The binder covered a patch of a Roseibium ferredoxin family protein made mostly of loops, where cysteines and other nonpolar side chains lie among acidic residues and exposed backbone. All structures here were computed, and each change in binding reflects how a prediction rated the interface, with nothing measured.

Target sequence: MTLVITSTCIDVKDGICTTVCPVDCIYEGERMFYIHPTECIECGMCESICPVDAIRYADEVEEAQHAFLAINDAAFRDGADTLLEPGGWSKGDEPLKDPPGLATLAEHYLRKDTL

Starting 72-residue minibinder: SNLAEAIYRIYANALIRYFERRAKEKGKEISSEALSLMDELIRFMRENAIYLFSPEVKKEIRSYEKKIKKLI

Predicted structure:
Amino acid sequence: MTLVITSTCIDVKDGICTTVCPVDCIYEGERMFYIHPTECIECGMCESICPVDAIRYADEVEEAQHAFLAINDAAFRDGADTLLEPGGWSKGDEPLKDPPGLATLAEHYLRKDTL
Amino acid sequence: SNLAEAIYRIYANALIRYFERRAKEKGKEISSEALSLMDELIRFMRENAIYLFSPEVKKEIRSYEKKIKKLI
């Protein structure tokens, strides 16, 4: 399976996870980082080091965060629903476009945080 | 040190499982040539365990990964 980045990364983008990813499968996006679903080898190092606890094993994602399973995958899909295989992230690469639906999810979580 | 050795083992085991999954998805046994490269990769990682996340070491590991993936 894979690891996925969830809501607490949005607009935080700490980025330390990229320094411990042995296959460079964690890509910078506009508002968060995304983990590539087939480049990931499931080593778990990124989950251990994230200071905002944004990262989960896909099979351990809580129900409230399940939308991020699709979000991390969609970040690597083109308009034909083809999985892009960039081959590894380098610092300074052009950020990925945030996938459709991220703005709505971010609004939802931001409202919860302001209560 | 002990931390570098622990991280090396986690990373190496994850790579072995990854290659095994890729071969299984294709209905193939891993060839002797691929196994030889996997062994060479694991030894390289062990020898460089304190530098595993340096750009130079990661680049070399990715080079092995690409060669192995072509063989499975």

The binder's first helix lay across target Pro22, Ile41, Cys43 and Met45, while its third reached target Cys21, Val23, Asp24 and Gly87. Each candidate was made from the current lead, initially this design, and compared with it.

Lys58 to Tyr, in the binder's third helix, seemed to hurt predicted binding. The lysine had hydrogen-bonded to the backbone of target Cys21 and formed a salt bridge with Asp24. Tyrosine lacks the charge for that bridge, and the candidate could not be placed reliably.

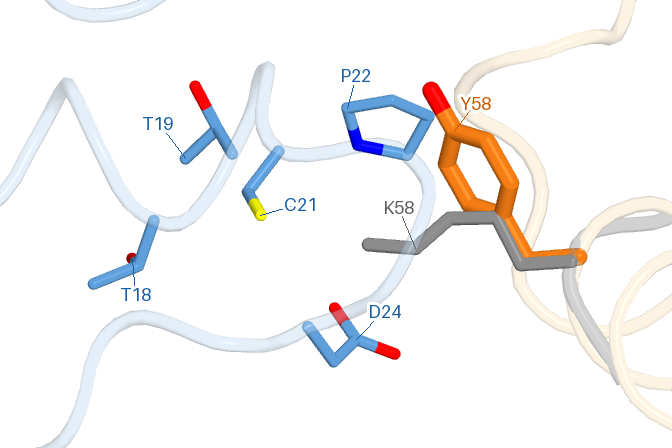
Lys58 to Tyr, overlaid on the earlier pose near target Cys21 and Asp24, with the old side chain gray, the new one orange and target residues blue. Throughout, dashed lines are the polar contacts of just the one model drawn; some don't hold up in repeat predictions, and the text doesn't count them.

With Arg21 to Asn in the first helix, the candidate was predicted to be the weaker binder. The arginine had paired with target Glu42, which a short, neutral amide cannot do in the same way. The pose was uncertain, so that explanation remained tentative.

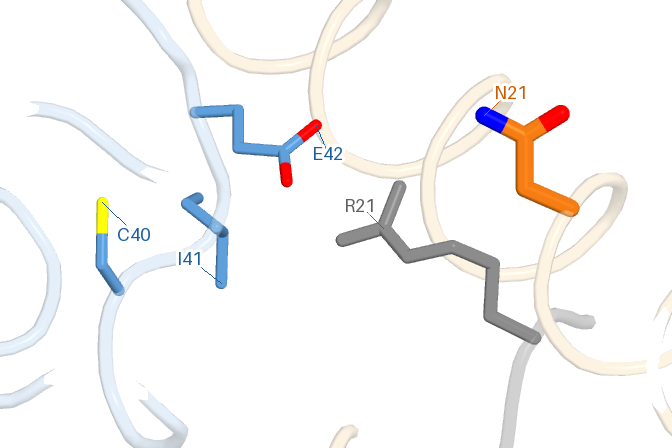
Arg21 to Asn, beside target Ile41 and Glu42.

The Lys58 to Pro candidate probably bound worse, by the model's estimate, and had no dependable pose. Proline offers nothing to target Cys21 or Asp24, and may also have distorted the helix.

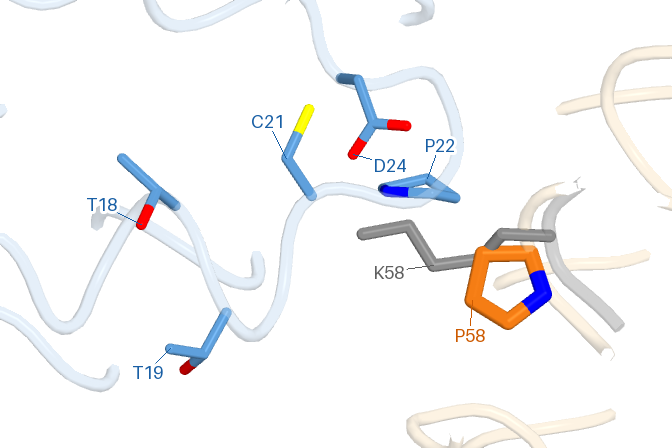
Lys58 to Pro, near target Cys21 and Asp24.

After Lys58 to Leu, computed affinity worsened, again without a trustworthy placement. Leucine suits a helix, which suggested that the trouble lay in removing the charged tip that had reached target Cys21 and Asp24.

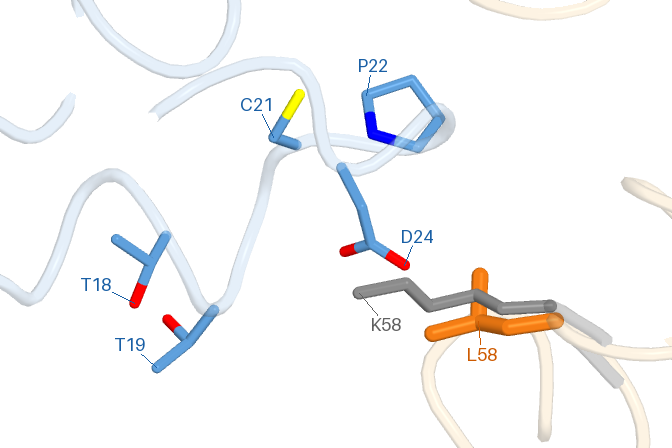
Lys58 to Leu, overlaid on the earlier pose near target Cys21 and Asp24.

Ile10 to Asn together with Arg21 to Ala sent predicted binding down. Binder Ile10 had rested against target Cys43, so this pair made a nonpolar contact polar while removing the partner of Glu42. The complex was unresolved, and neither replacement could be blamed alone.

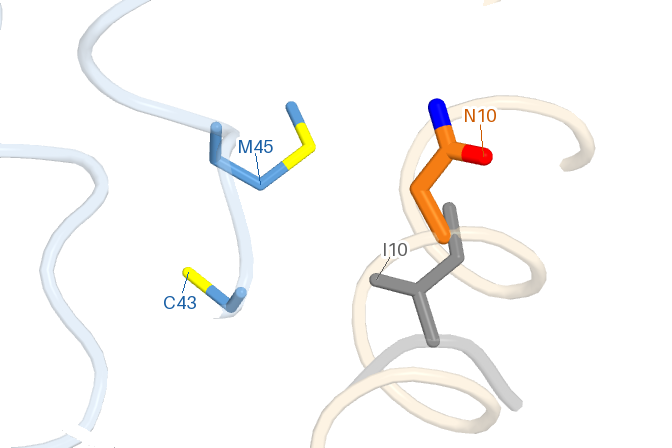
Ile10 to Asn, near target Cys43 and Met45.

Ala14 to Phe with Arg62 to Glu lowered expected binding sharply, leaving no credible pose. Binder Ala14 had nestled against target Ile41 and Cys43, where a ring may not fit. Binder Arg62 had lain along target Val23 and hydrogen-bonded to the Gly87 backbone; glutamate cannot donate that bond and would bring negative charge near Asp24. Either could have contributed.

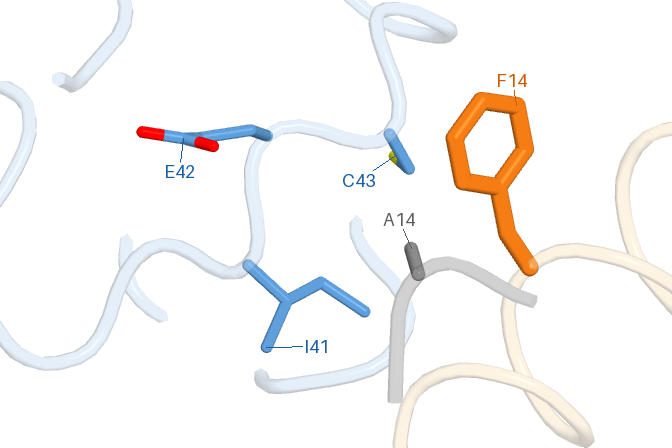
Ala14 to Phe, beside target Ile41, Glu42 and Cys43.

Tyr18 to Asp, in the first helix, seemed to make little difference to predicted binding. The tyrosine had touched target Ile41 and hydrogen-bonded to the Thr38 backbone. Aspartate kept only the Ile41 contact, suggesting that the bond was dispensable. The lead retained its tyrosine.

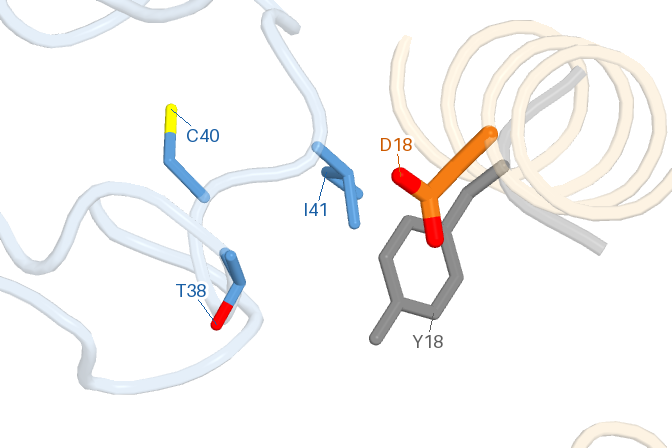
Tyr18 to Asp, near target Thr38, Cys40 and Ile41.

Combining Ile7 to Val and Ala14 to Pro gave what was probably a weaker binder in the prediction, with an unsettled pose. Binder Ile7 had only grazed target Met45. A proline could have kinked the helix just where it met Ile41 and Cys43, though the two effects were not separated.

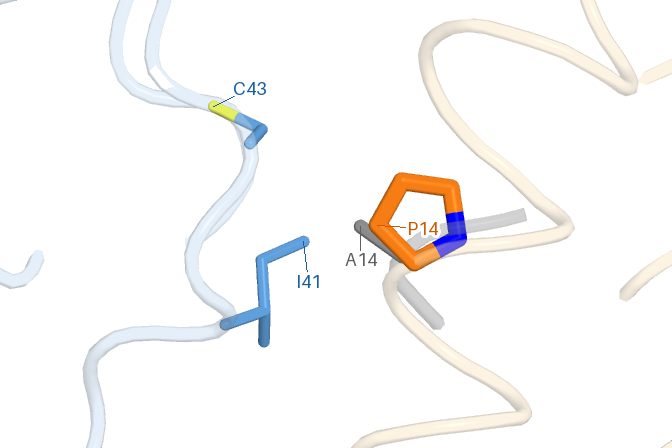
Ala14 to Pro, facing target Ile41 and Cys43.

The candidate carrying Tyr11 to Phe and Arg62 to Asn was predicted to bind worse. Binder Tyr11 had sat among target Pro22, Ile41 and Met45, hydrogen-bonding to the Pro22 backbone. Phenylalanine lacks that hydroxyl, and asparagine at 62 was probably too short to reach Gly87. No reliable structure showed which mattered.

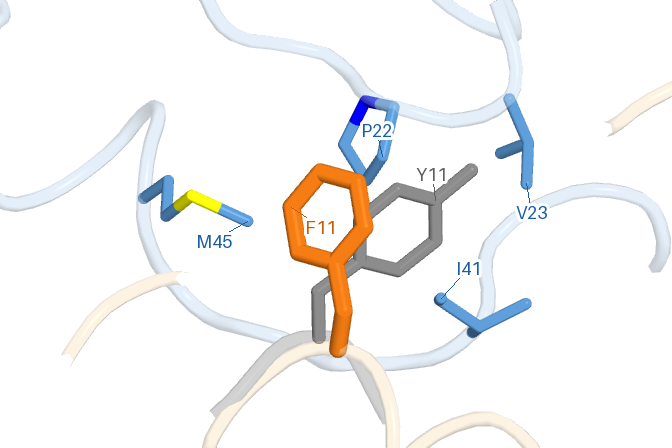
Tyr11 to Phe, overlaid on the earlier pose near target Pro22, Ile41 and Met45.

On pairing Arg21 to Tyr with Glu65 to Gly, modelled affinity fell and the placement became doubtful. Tyrosine could not preserve the salt bridge to target Glu42. Binder Glu65 had merely brushed Val23, but glycine might have loosened the third helix, so the cause stayed ambiguous.

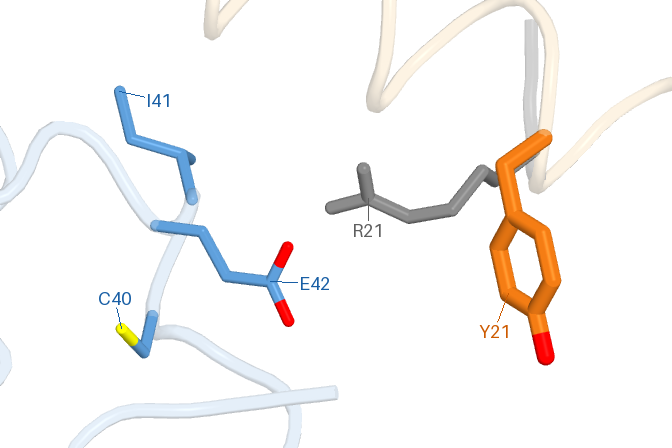
Arg21 to Tyr, overlaid on the earlier pose near target Ile41 and Glu42.

Ala14 to Leu by itself took predicted binding below that of the current lead. Although no firm pose emerged, the likeliest reading was crowding: the methyl group had already reached target Ile41 and Cys43, leaving little room for more.

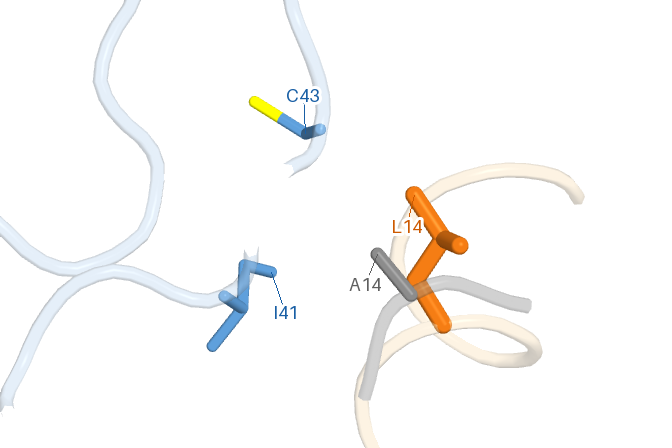
Ala14 to Leu, facing target Ile41 and Cys43.

Arg62 to Asp reduced expected binding, and the model could not settle on a complex. A short acid would neither extend along target Val23 nor donate a hydrogen bond to Gly87, and nearby Asp24 might repel it.

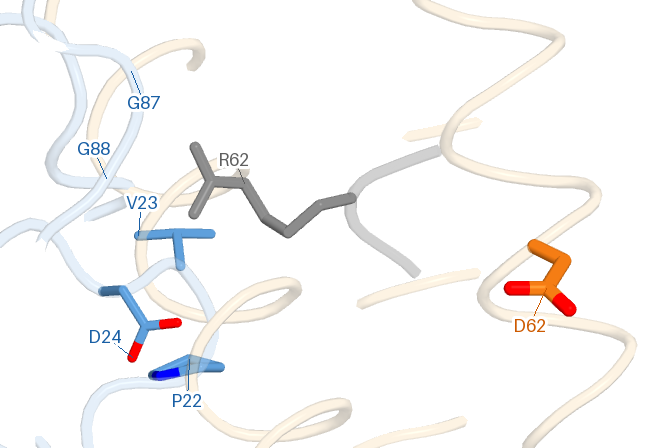
Arg62 to Asp, overlaid on the earlier pose near target Val23, Asp24 and Gly87.

Arg62 to Trp also appeared to harm computed binding, with the pose in doubt. Nonpolar bulk beside target Val23 was apparently no substitute for arginine's flexible reach and positive tip, which had found the Gly87 backbone.

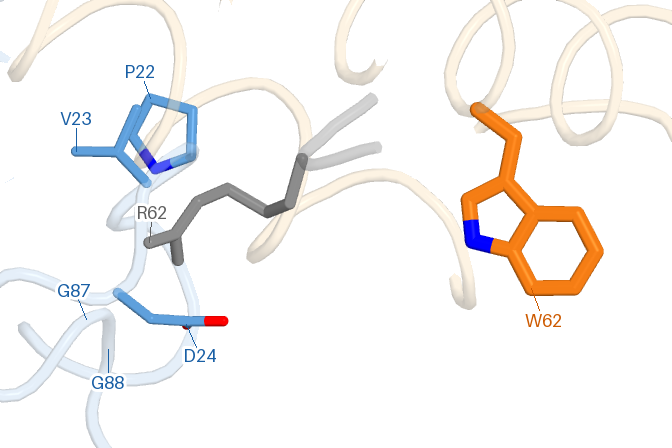
Arg62 to Trp, overlaid on the earlier pose near target Val23, Asp24 and Gly87.

With Tyr11 to Phe and Ile50 to Arg, the candidate was predicted to be the stronger binder, and it became the lead. The ring at 11 gave up the hydrogen bond to target Pro22, stayed against Pro22 and Met45, and exchanged Ile41 for Cys43, all suitably nonpolar neighbours. Binder position 50, in a loop, made no persistent target contact before or after, and binder Arg62 lost its bond to Gly87. These contacts did not clearly explain the gain, and neither replacement could claim it alone. Phe11 was evidently tolerated, however, which pointed to Asn62 in the earlier pairing.

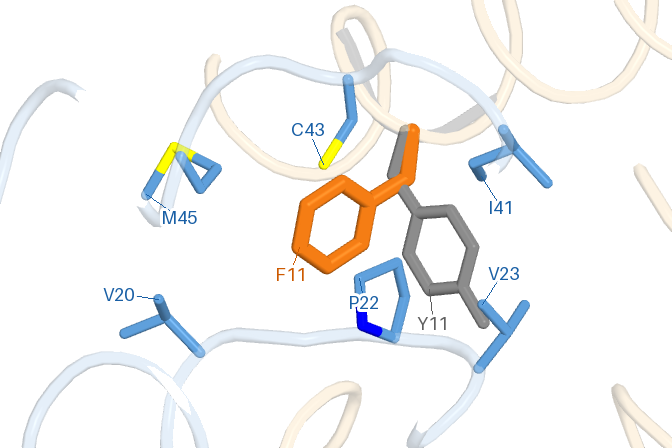
Tyr11 to Phe, among target Pro22, Ile41, Cys43 and Met45.

The Lys58 to Arg candidate probably bound better, according to the model, and was carried forward. Arginine kept the bond to target Cys21 and the Asp24 salt bridge, added a hydrogen bond to the Thr19 backbone, and leaned against Thr19, Pro22 and Asp24. Its guanidinium can serve several acceptors at once while staying positive, which plausibly set it apart from tyrosine, proline and leucine. Elsewhere, binder Arg22 bonded to the target's Thr38 backbone, while binder Arg62 regained Gly87 and touched Gly88.

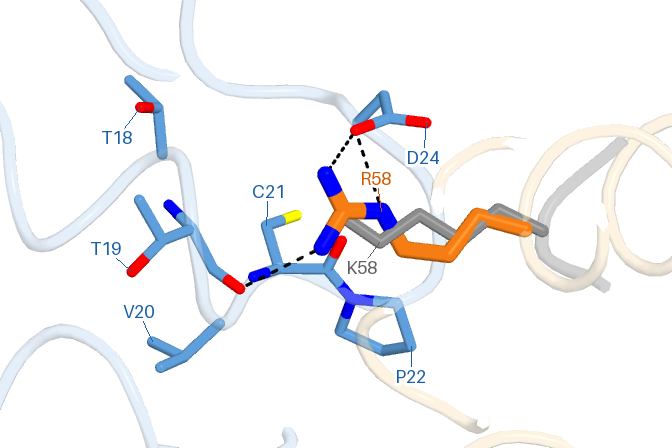
Lys58 to Arg, near target Thr19, Cys21, Pro22 and Asp24.

Following Leu15 to Phe in the first helix, predicted affinity improved greatly, making this the new lead. Leucine had touched only target Ile41, whereas the ring spanned Pro22, Val23 and Ile41, presumably filling the nonpolar space between two target loops. Binder Ile10 picked up contact with Cys43, and Glu65 with Val23. Binder Arg22 lost its Thr38 bond and Arg58 eased away from Pro22 and Asp24, losses that the ring apparently outweighed.

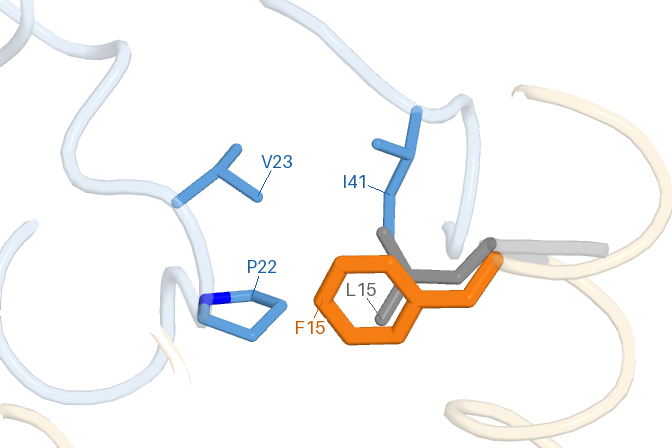
Leu15 to Phe, against target Pro22, Val23 and Ile41.

Ile10 to Trp drove modelled binding far down, and was not kept. Tryptophan preserved the contact with target Cys43, hydrogen-bonded to its backbone and reached Met45, while binder Arg58 returned to Pro22. The contacts did not account for the drop; perhaps the large indole fitted awkwardly.

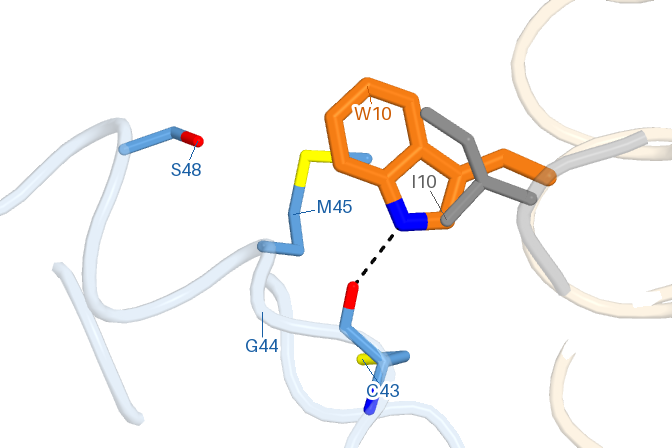
Ile10 to Trp, beside target Cys43 and Met45.

Arg21 to Asn, now made in the current lead, left predicted binding about steady, and the arginine stayed. The salt bridge to target Glu42 disappeared with no lasting contact in its place. Since the same replacement had hurt the starting design, the bridge may have mattered less once the rest of the interface was better anchored.

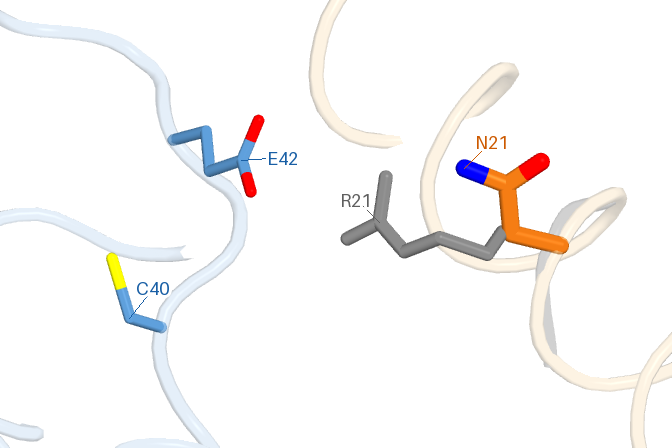
Arg21 to Asn, near target Cys40 and Glu42.

The best design overall carried Tyr11 to Phe, Leu15 to Phe, Ile50 to Arg and Lys58 to Arg. It was predicted to bind far better than the start, and its interface was modelled with confidence.

Final sequence: SNLAEAIYRIFANAFIRYFERRAKEKGKEISSEALSLMDELIRFMRENARYLFSPEVRKEIRSYEKKIKKLI

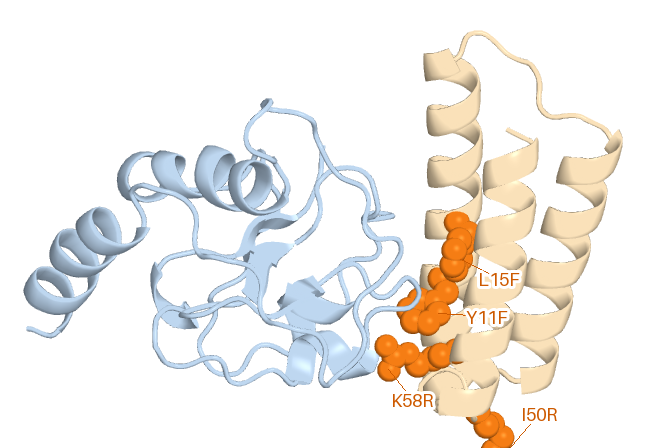
The final complex, with the target pale blue, the binder pale orange and side chains that differ from the start as orange spheres.

The predictions favored a closely fitted nonpolar face on the binder's first helix: Phe15 across target Pro22, Val23 and Ile41, Phe11 against Pro22, Cys43 and Met45, a small Ala14 at Ile41 and Cys43, and a moderately sized Ile10 on Cys43. Beside it they favored long, positive hydrogen-bond donors on the third helix. In the final model, binder Arg58 bonded to the backbone of target Thr18, Thr19 and Cys21, Arg62 bonded to that of Val23 and Gly87, and both formed salt bridges with Asp24. Binder Tyr18 seemed more negotiable, as did Arg21 once the interface had improved. The predictions argued against extra bulk at binder positions 10 and 14, prolines within the contacting helices, neutral side chains at 58, and neutral or acidic ones at 62.